# Designing a helical minibinder against a DUF3786 protein

The starting design was a 66-residue minibinder that laid two helices against a DUF3786 domain-containing protein from Caldiarchaeum subterraneum.

Target sequence: MSTHSPDASAETVRKWVEECFDRLLTQDHVAAMKRCDVVYLPSRETDSGRYIVNVLNKTYTVELGSRSVLELTTGRAAGEKLSYVILEYLMGWGTPVVQQDVWQSMETLTAQPPYKYHYQKFVIRPLERLFGYDKELFASVSTSLGGKSEKLGGVAYSFKFLPKIKSLVQLWVGSSQELTKPRINTSFNRMALNFLRETPLLFVFEVLVQFMEKEAKKKRSR

Starting binder: MSDDEEEDEEEERRFIKMQEKAWDKFEKAPEKDSDKAYKKFVKAMQKAYDKFEAKQAKRAEKRERQ

Backbone model:
């Protein structure tokens, strides 16, 4: 399986999104609503309805009629990777099994190429560039995105990326005075694997970083 | 941040709060009433969504007249 490379082009990811809609249209939407902790609203005038899905502190709609994932407030299309993540989540395996929901490091899923290189390039290195020497900016950006401070190693923030997908970012800041390099670890809640395979789960962190970059730019501009 | 972006963020926060309230009511309902609670939840969310949509439609009309 694994024909879904994390290095896929935007065009290829768009094709994955279309394939997701083909599958999504045939599932029991009320069951998915309960399984995923999302809202499903049936249409009064058509056979098609919509899901309402919170991503961090923002809301998206999944329009079954137009086969699109839209930002609620603007009506603009979500990016391809975020669309793919949301759709895979809605069709997740979500079998109710009693499990401990513990943090699992992304390194456990990204040991081999192409995941290793992609994770470093699009998750770890951008986080180091943004926050590696600036823990106050990290805390501010994380809070603005709805993150919660955690009593864990480093400066740690957790995020409810999707209702049942949680992300943890831990930062050990560097110091140019002490010549110490920053270190970052990212983790997901173990039960996320009931919903997302490796590639969409890696996209969760890539998209989270993109949101953090945007928020950081806003805080640096007036 | 533009005035439109501030309005969008405020309306989104309001919508999320309405969702949280609706979920709280649903989760607190006794299990014997779960079907009734679910129907109330869907009705509340439909109403909140319709209200949000109506506000966005009025803002779109205002922009077209400028």
């Amino acid at each position: 399986m694994s024909t879904h490379s994390p290095d896929a082009s935007a065009e290829t990811v768009r094709k994955w999104v279309e394939e997701c809609f083909d599958r999504l249209l045939t599932q029991d939407h009320v069951a998915a609503m309960k399984r995923c902790d999302v809202v499903y609203l049936p249409s009064r005038e058509t056979d098609s309805g919509r899901y309402i899905v919170n991503v961090l502190n923002k809301t998206y709609t999944v329009e079954l009629g137009s086969r699109s994932v839209l930002e609620l407030t603007t009506g603009r299309a979500a990016g391809e990777k975020l669309s793919y993540v949301i759709l895979e989540y809605l069709m997740g395996w979500g079998t109710p099994v009693v499990q401990q929901d513990v943090w699992q490091s992304m390194e456990t899923l990204t040991a081999q190429p192409p995941y290793k290189y992609h994770y470093q390039k699009f998750v770890i290195r951008p986080l180091e560039r943004l926050f590696g020497y600036d823990k106050e900016l990290f805390a501010s950006v994380s809070t603005s995105l709805g993150g919660k401070s955690e009593k864990l190693g480093g400066v740690a923030y957790s995020f409810k990326f999707l209702p049942k997908i949680k992300s943890l970012v831990q930062l050990w800041v560097g110091s140019s005075q002490e010549l110490t390099k920053p270190r970052i670890n990212t983790s997901f809640n173990r039960m996320a694997l009931n919903f997302l395979r490796e590639t969409p789960l890696l996209f969760v962190f890539e998209v989270l970083v993109q949101f953090m970059e945007k928020e950081a730019k806003k805080k640096r501009s007036r | 941040m533009s005035d439109d972006e501030e309005e969008d963020e405020e309306e989104e926060r309001r919508f999320i709060k309405m969702q949280e309230k609706a979920w709280d009511k649903f989760e607190k309902a006794p299990e014997k009433d779960s079907d009734k609670a679910y129907k109330k939840f869907v009705k509340a969310m439909q109403k909140a969504y319709d209200k949000f949509e109506a506000k966005q439609a009025k803002r779109a009309e205002k922009r077209e007249r400028q």

All structures and binding outcomes described here were computed, and none was measured.

The binder's Phe15, on helix 1, and Tyr49, on helix 2, both lay against the target's Ile52 and Leu72. To one side, binder Trp23, Tyr38, Phe41 and Met45 covered a patch running from target Val30 to Val39. To the other, binder Asp8, Phe52 and Gln56 met the target loop around Thr73. Binder Glu12 and Ile16 faced another loop, at target Asn57 and Lys58.

## Trial 1: E12S + I16S

Placing two serines in helix 1 was predicted to be damaging. Binder Glu12 had formed a salt bridge with target Lys58 and a hydrogen bond to the backbone of target Thr59, while binder Ile16 had rested on target Asn57. The variant could not be placed reliably on the target. Serine is short and a poor helix former, so reach or helical stability may have suffered.

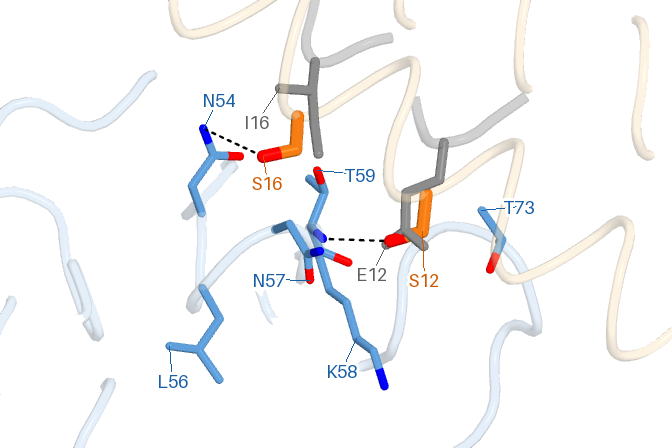
E12S and I16S near target Asn57, Lys58 and Thr59, with old side chains gray, new ones orange and target residues blue. Each close-up shows one of several predicted models, with close polar atoms joined by dashes; the text follows the consensus of the predictions, so the two can differ.

## Trial 2: V42Y + D50T

This helix 2 pair ranked worse than the starting design. Binder Val42 had only grazed target Met33 and Leu41, and binder Asp50 had no consistent partner. A bulky tyrosine may have crowded the interface, but without a dependable model of the complex that remained conjecture.

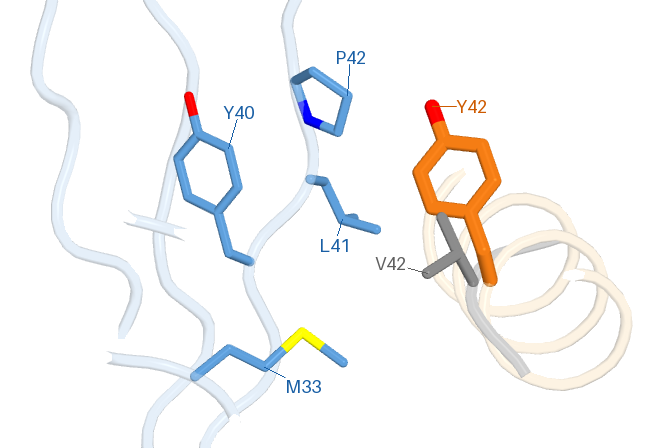
V42Y, overlaid on the earlier design's pose, near target Met33 and Leu41.

## Trial 3: D8R + I16R

Two arginines in helix 1 were computed to be favorable, and the variant became the current lead. Binder Arg8 leaned on target Thr73, as the aspartate had. Binder Arg16 kept isoleucine's contact with target Asn57, added one with Asn54, and hydrogen-bonded to the backbone of target Leu56 and Lys58.

Arginine's long side chain ends in hydrogen-bond donors well suited to a loop's exposed carbonyls. That made position 16 the likelier source of the gain, although neither substitution was tested alone.

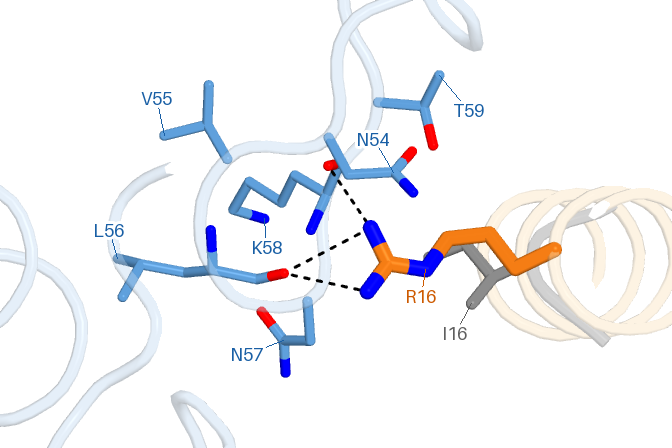
I16R beside the target segment from Asn54 to Thr59.

## Trial 4: F52I + Q56A

With these helix 2 substitutions, the design was predicted to bind much more tightly and took over as the current lead. Binder Ile52 retained phenylalanine's contacts with target Leu72 and Thr73. Binder Gln56 had only brushed target Thr73 in the previous lead, whereas Ala56 sat against both Thr73 and Thr74.

Elsewhere, binder Arg59 gained a hydrogen bond to the backbone of target Thr73, and binder Phe15 and Arg16 engaged target Thr59. The smaller side chains plausibly let the helix settle closer to the loop.

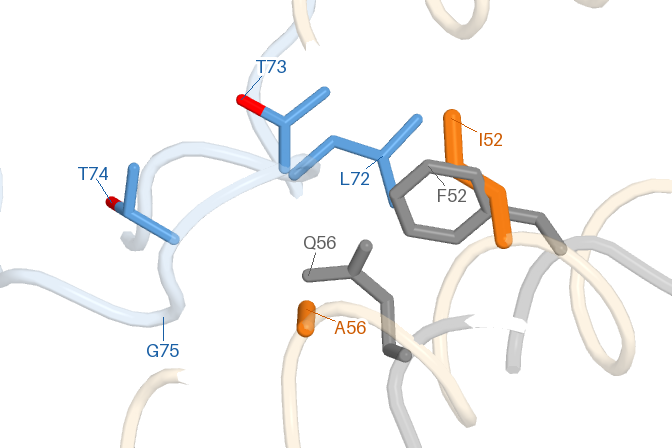
F52I and Q56A against target Leu72, Thr73 and Thr74.

## Trial 5: E11I + E53R

The pair ranked worse than the current lead and was dropped. Neither glutamate had held a steady contact. Binder Ile11, on helix 1, skimmed target Thr73, and Arg53, on helix 2, hydrogen-bonded to the backbone of target Leu72. However, binder Ala56 left target Thr73, and binder Arg63 lost its hold on target Thr74 and Arg76. The new bond apparently did not offset these losses.

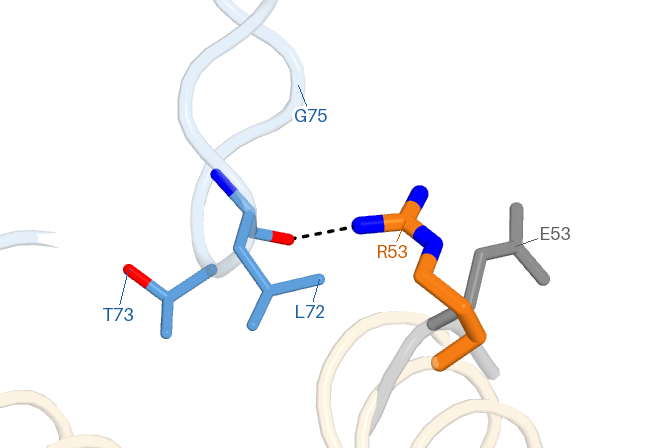
E53R near target Leu72, Thr73 and Gly75.

## Trial 6: Y38S + R63E

Changing both ends of helix 2 was computed to be unfavorable. Binder Ser38 lost the tyrosine's packing on target Val30 and Met33. Binder Arg63 had bonded to the backbone of target Thr74 and lain against Arg76 despite their like charges. Glutamate might have paired with that target arginine, but scarcely reached it, and cannot donate a hydrogen bond to a carbonyl. Either loss could have mattered.

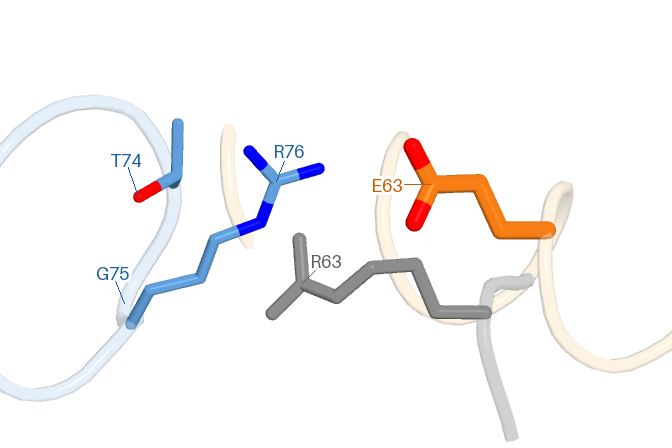
R63E near target Thr74, Gly75 and Arg76.

## Trial 7: R8E + W23Y

These helix 1 substitutions were predicted to be severely damaging. Binder Glu8 still touched target Thr73 and Thr74, as arginine had in the current lead. Binder Trp23 had spanned target Met33 and Asp37, but the smaller tyrosine kept only a faint contact with Asp37. Lost nonpolar coverage offered one explanation, though the charge reversal could also have contributed.

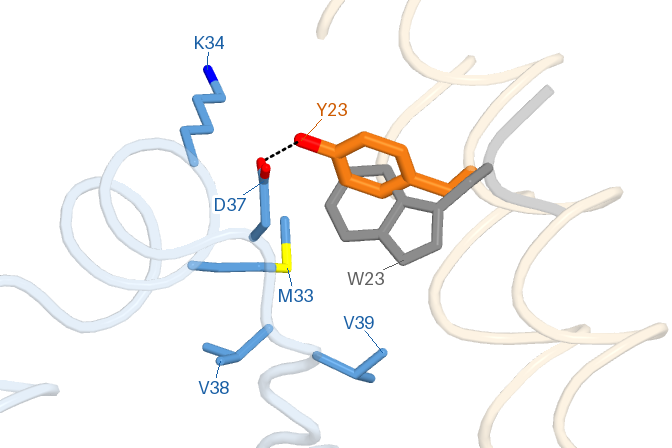
W23Y beside target Met33, Asp37 and Val38.

## Trial 8: Q46T + E53R

This combination was predicted to be tolerated, with no clear gain, so the current lead stayed. On helix 2, Thr46 made weaker contact with target Leu41 than glutamine had. The previously unengaged position 53, now arginine, lay on target Thr61 and Leu72 and again bonded to the Leu72 backbone. Binder Tyr49 traded its hydrogen bond with target Arg50 for one with Thr61.

Since Arg53 was acceptable here, the decline in trial 5 may have come from Ile11 or from that particular pairing.

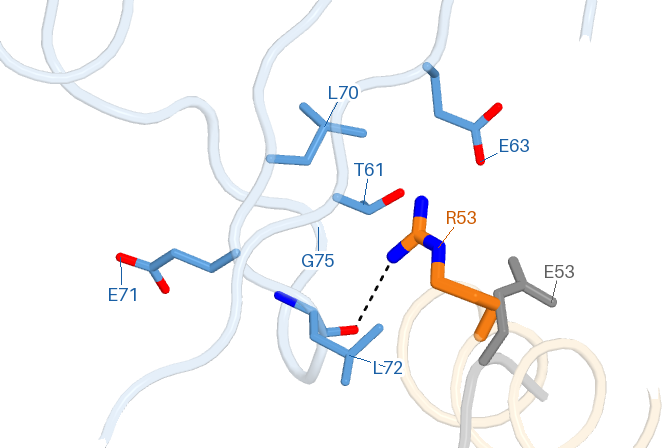
E53R near target Thr61, Glu63 and Leu72.

## Trial 9: E12T + Q46T

The two threonines ranked about level with the current lead and were not retained. Binder Thr12 gave up glutamate's packing on target Lys58 and its hydrogen bonds to target Thr59, leaving only glancing contacts. Binder Thr46 again just grazed target Leu41. Glu12 thus looked dispensable in this background, hinting that the first trial suffered from losing Ile16 or from serine itself.

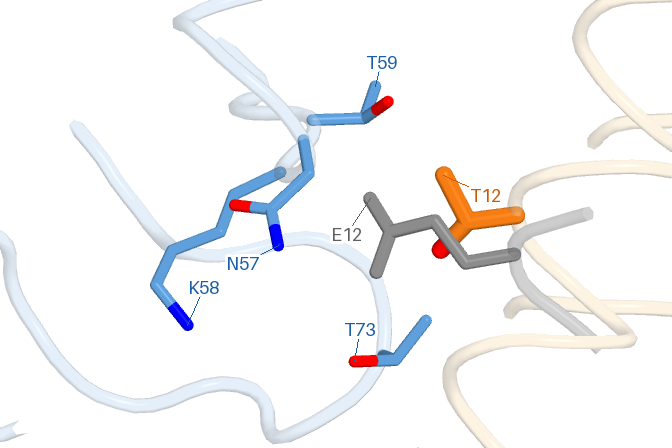
E12T near target Asn57, Lys58, Thr59 and Thr73.

## Trial 10: Q46M + Y49R

The variant was predicted to bind far more weakly. Binder Met46 extended glutamine's contact with target Leu41 to Pro42 and Arg44. Binder Arg49 formed a salt bridge with target Glu63, but lost tyrosine's contact with target Leu72 and its hydrogen bond to target Arg50, whose positive charge now lay close by. Binder Ala56 and Arg59 also disengaged from the target's Thr73 loop. A charged group was probably a poor replacement for a ring on this largely nonpolar patch.

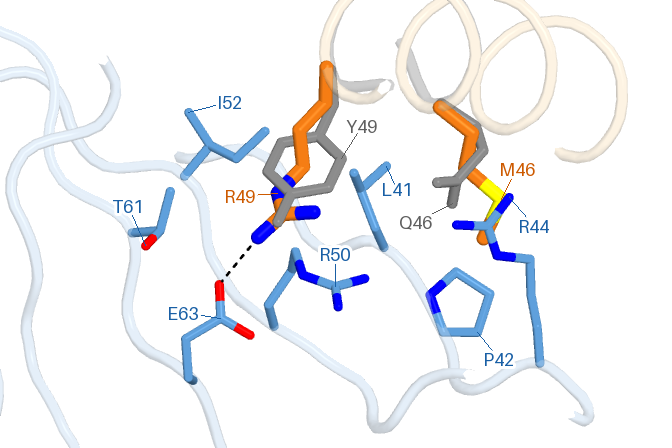
Q46M and Y49R among target Leu41, Arg50, Ile52 and Glu63.

## Trial 11: M45E + R59G

These helix 2 changes proved strongly unfavorable in the computation. Binder Glu45 still met target Val39, but set a carboxylate where methionine had offered a nonpolar surface. Binder Gly59 lost arginine's hydrogen bond to the backbone of target Thr73, and glycine also tends to loosen helices. Both effects were plausible, and the trial could not separate them.

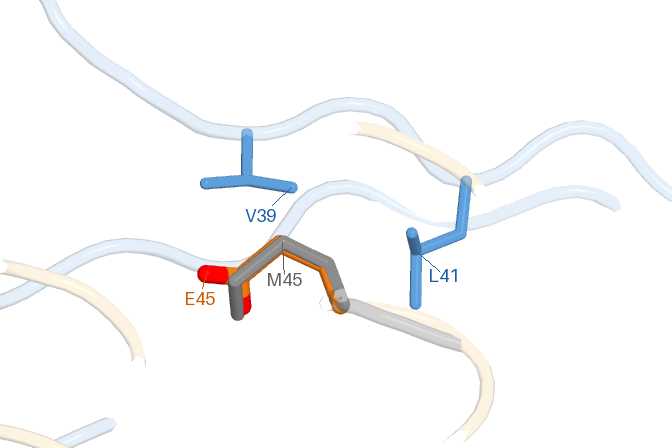
M45E beside target Val39 and Leu41.

## Trial 12: F15Y + Y49E

Altering both central aromatics gave a design that ranked far worse. Binder Tyr15 preserved phenylalanine's contacts with target Ile52, Thr59 and Leu72. Binder Glu49 gained a salt bridge with target Arg50 but no longer covered target Leu41 or Leu72. As in trial 10, an ion pair apparently could not replace the ring at position 49, although a cost from the new hydroxyl at position 15 was not excluded.

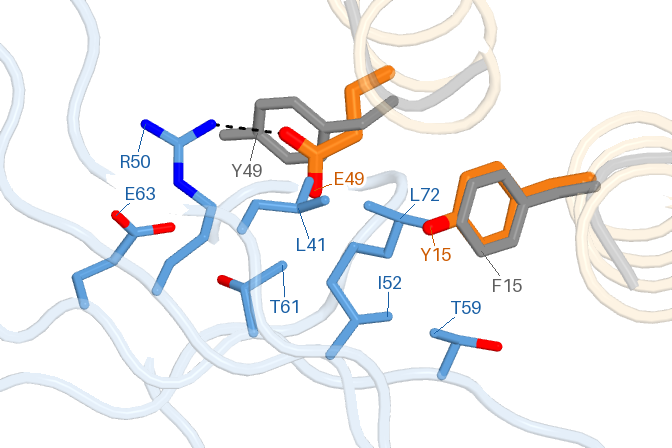
F15Y and Y49E around target Arg50, Ile52, Thr59 and Leu72.

## Trial 13: R8Q + R59Q

Exchanging these arginines for glutamine was predicted to be highly damaging. Binder Gln8 kept target Thr73 but lost Thr74, and binder Gln59 no longer bonded to the Thr73 backbone. Binder Ala56 also slipped off target Thr74. The shorter, neutral side chains seemed less able to hold this loop between the two helices.

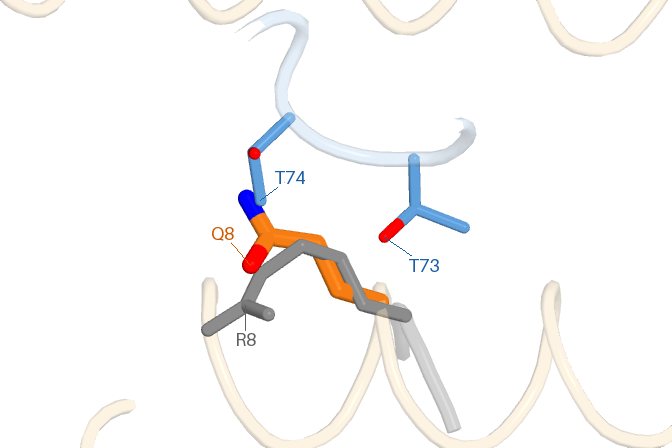
R8Q beside target Thr73 and Thr74.

## Trial 14: F15M + R63F

Much weaker binding was predicted for this pair. Binder Met15 retained target Thr59 but lost phenylalanine's contacts with target Ile52 and Leu72. Binder Phe63 found no steady partner, forfeiting arginine's contacts with target Thr74 and Arg76. Although both replacements were hydrophobic, neither appeared to have the shape or chemistry its site needed.

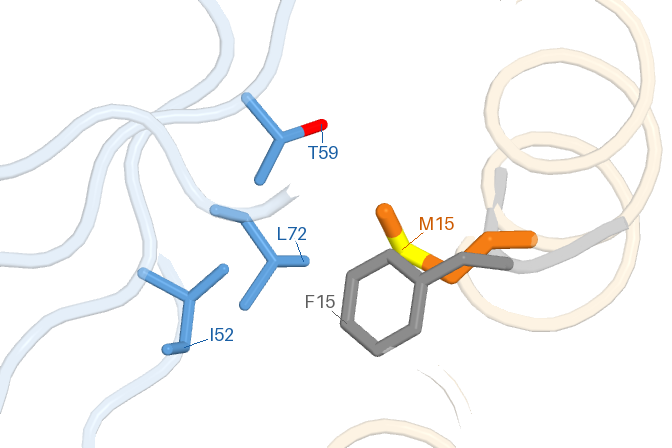
F15M near target Ile52, Thr59 and Leu72.

## Trial 15: R16M + Y38T

The substitutions were computed to be unfavorable. Binder Met16 lay along target Asn54, Asn57 and Lys58 but made none of arginine's hydrogen bonds. Binder Thr38 bonded to target Lys34 while abandoning the tyrosine's packing on target Val30 and Met33. The result was consistent with a need for hydrogen-bond donors at position 16, bulk at position 38, or both.

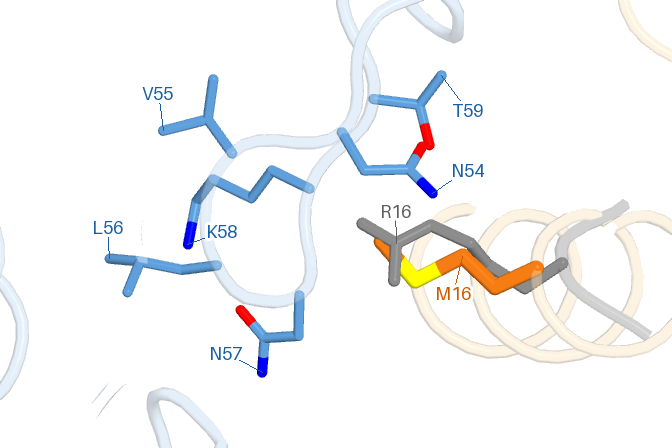
R16M along the target segment from Asn54 to Thr59.

## Trial 16: F15L + A60M

This variant ranked below the current lead. Like methionine before it, binder Leu15 touched target Thr59 but missed Ile52 and Leu72. On helix 2, Met60 reached target Gly75, where alanine had only skimmed Thr74. That peripheral contact seemingly did not compensate for the missing ring.

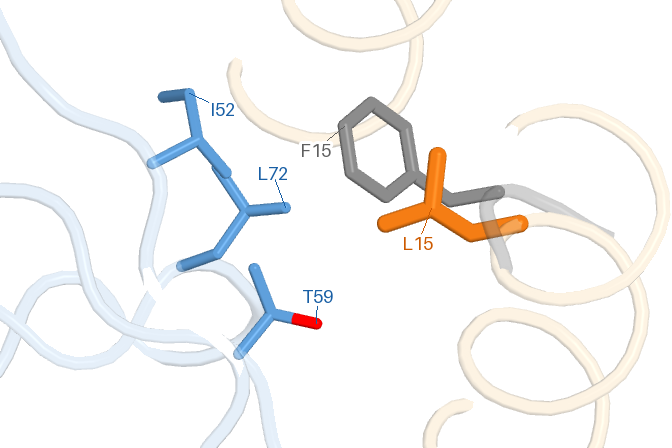
F15L near target Ile52, Thr59 and Leu72.

## Trial 17: R8L + Y38W

The design was predicted to bind more weakly with these substitutions. Binder Leu8 preserved arginine's contacts with target Thr73 and Thr74, while binder Trp38 kept target Met33 but lost Val30. Binder Trp23 also left Met33, and binder Glu5 lost a salt bridge with target Lys218. The larger ring may have disturbed its neighbors, or the charge of Arg8 may have mattered.

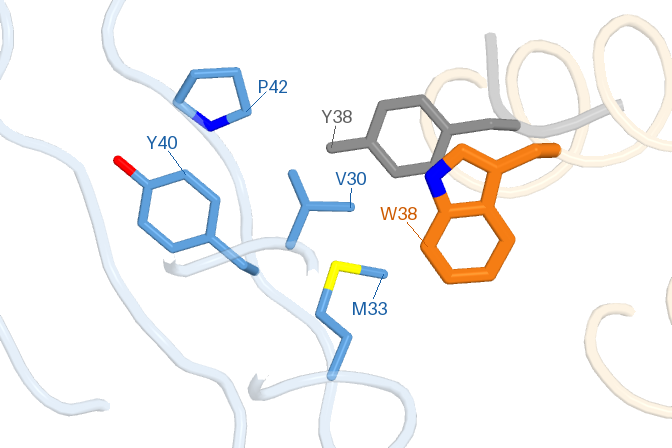
Y38W near target Val30 and Met33.

## The final design: D8R + I16R + F52I + Q56A

The best design came from trial 4 and included the substitutions of trial 3. It ranked far better than the start, and its interface was predicted with confidence.

Final binder: MSDDEEEREEEERRFRKMQEKAWDKFEKAPEKDSDKAYKKFVKAMQKAYDKIEAKAAKRAEKRERQ

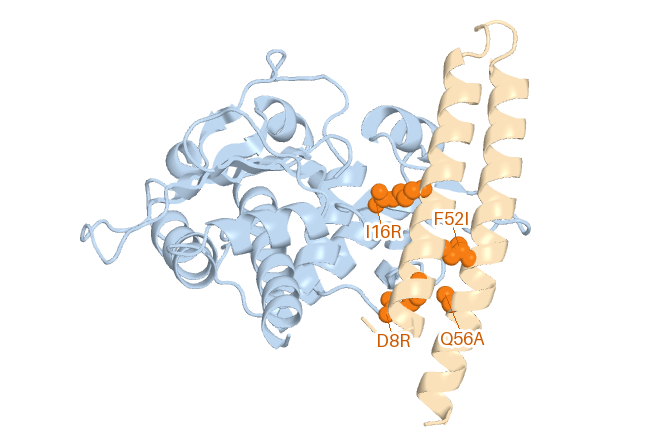
The final complex, with the target pale blue, the binder pale orange and side chains that differ from the start as orange spheres.

## What the target wants from a binder

Because substitutions came in pairs, the preferences at individual positions are inferences. At the center, the predictions favored binder Phe15 and Tyr49 over target Ile52 and Leu72. Toward target Val30, Met33 and Val39, they favored keeping binder Trp23, Tyr38 and Met45, alongside the untested Phe41.

At the target's loops, the predictions favored compact nonpolar residues at binder positions 52 and 56, together with long arginine side chains. Binder Arg16 bonded to the target backbone at Leu56 and Lys58, while binder Arg8, Arg59 and Arg63 flanked target Thr73 and Thr74. Binder positions 12, 46 and 53 appeared more permissive.

The predictions disfavored designs with charge at binder position 45 or 49, an aliphatic residue at 15, a smaller ring at 23, a small residue or tryptophan at 38, or replacements for those arginines. Above all, they argued against giving up aromatic packing to gain a salt bridge.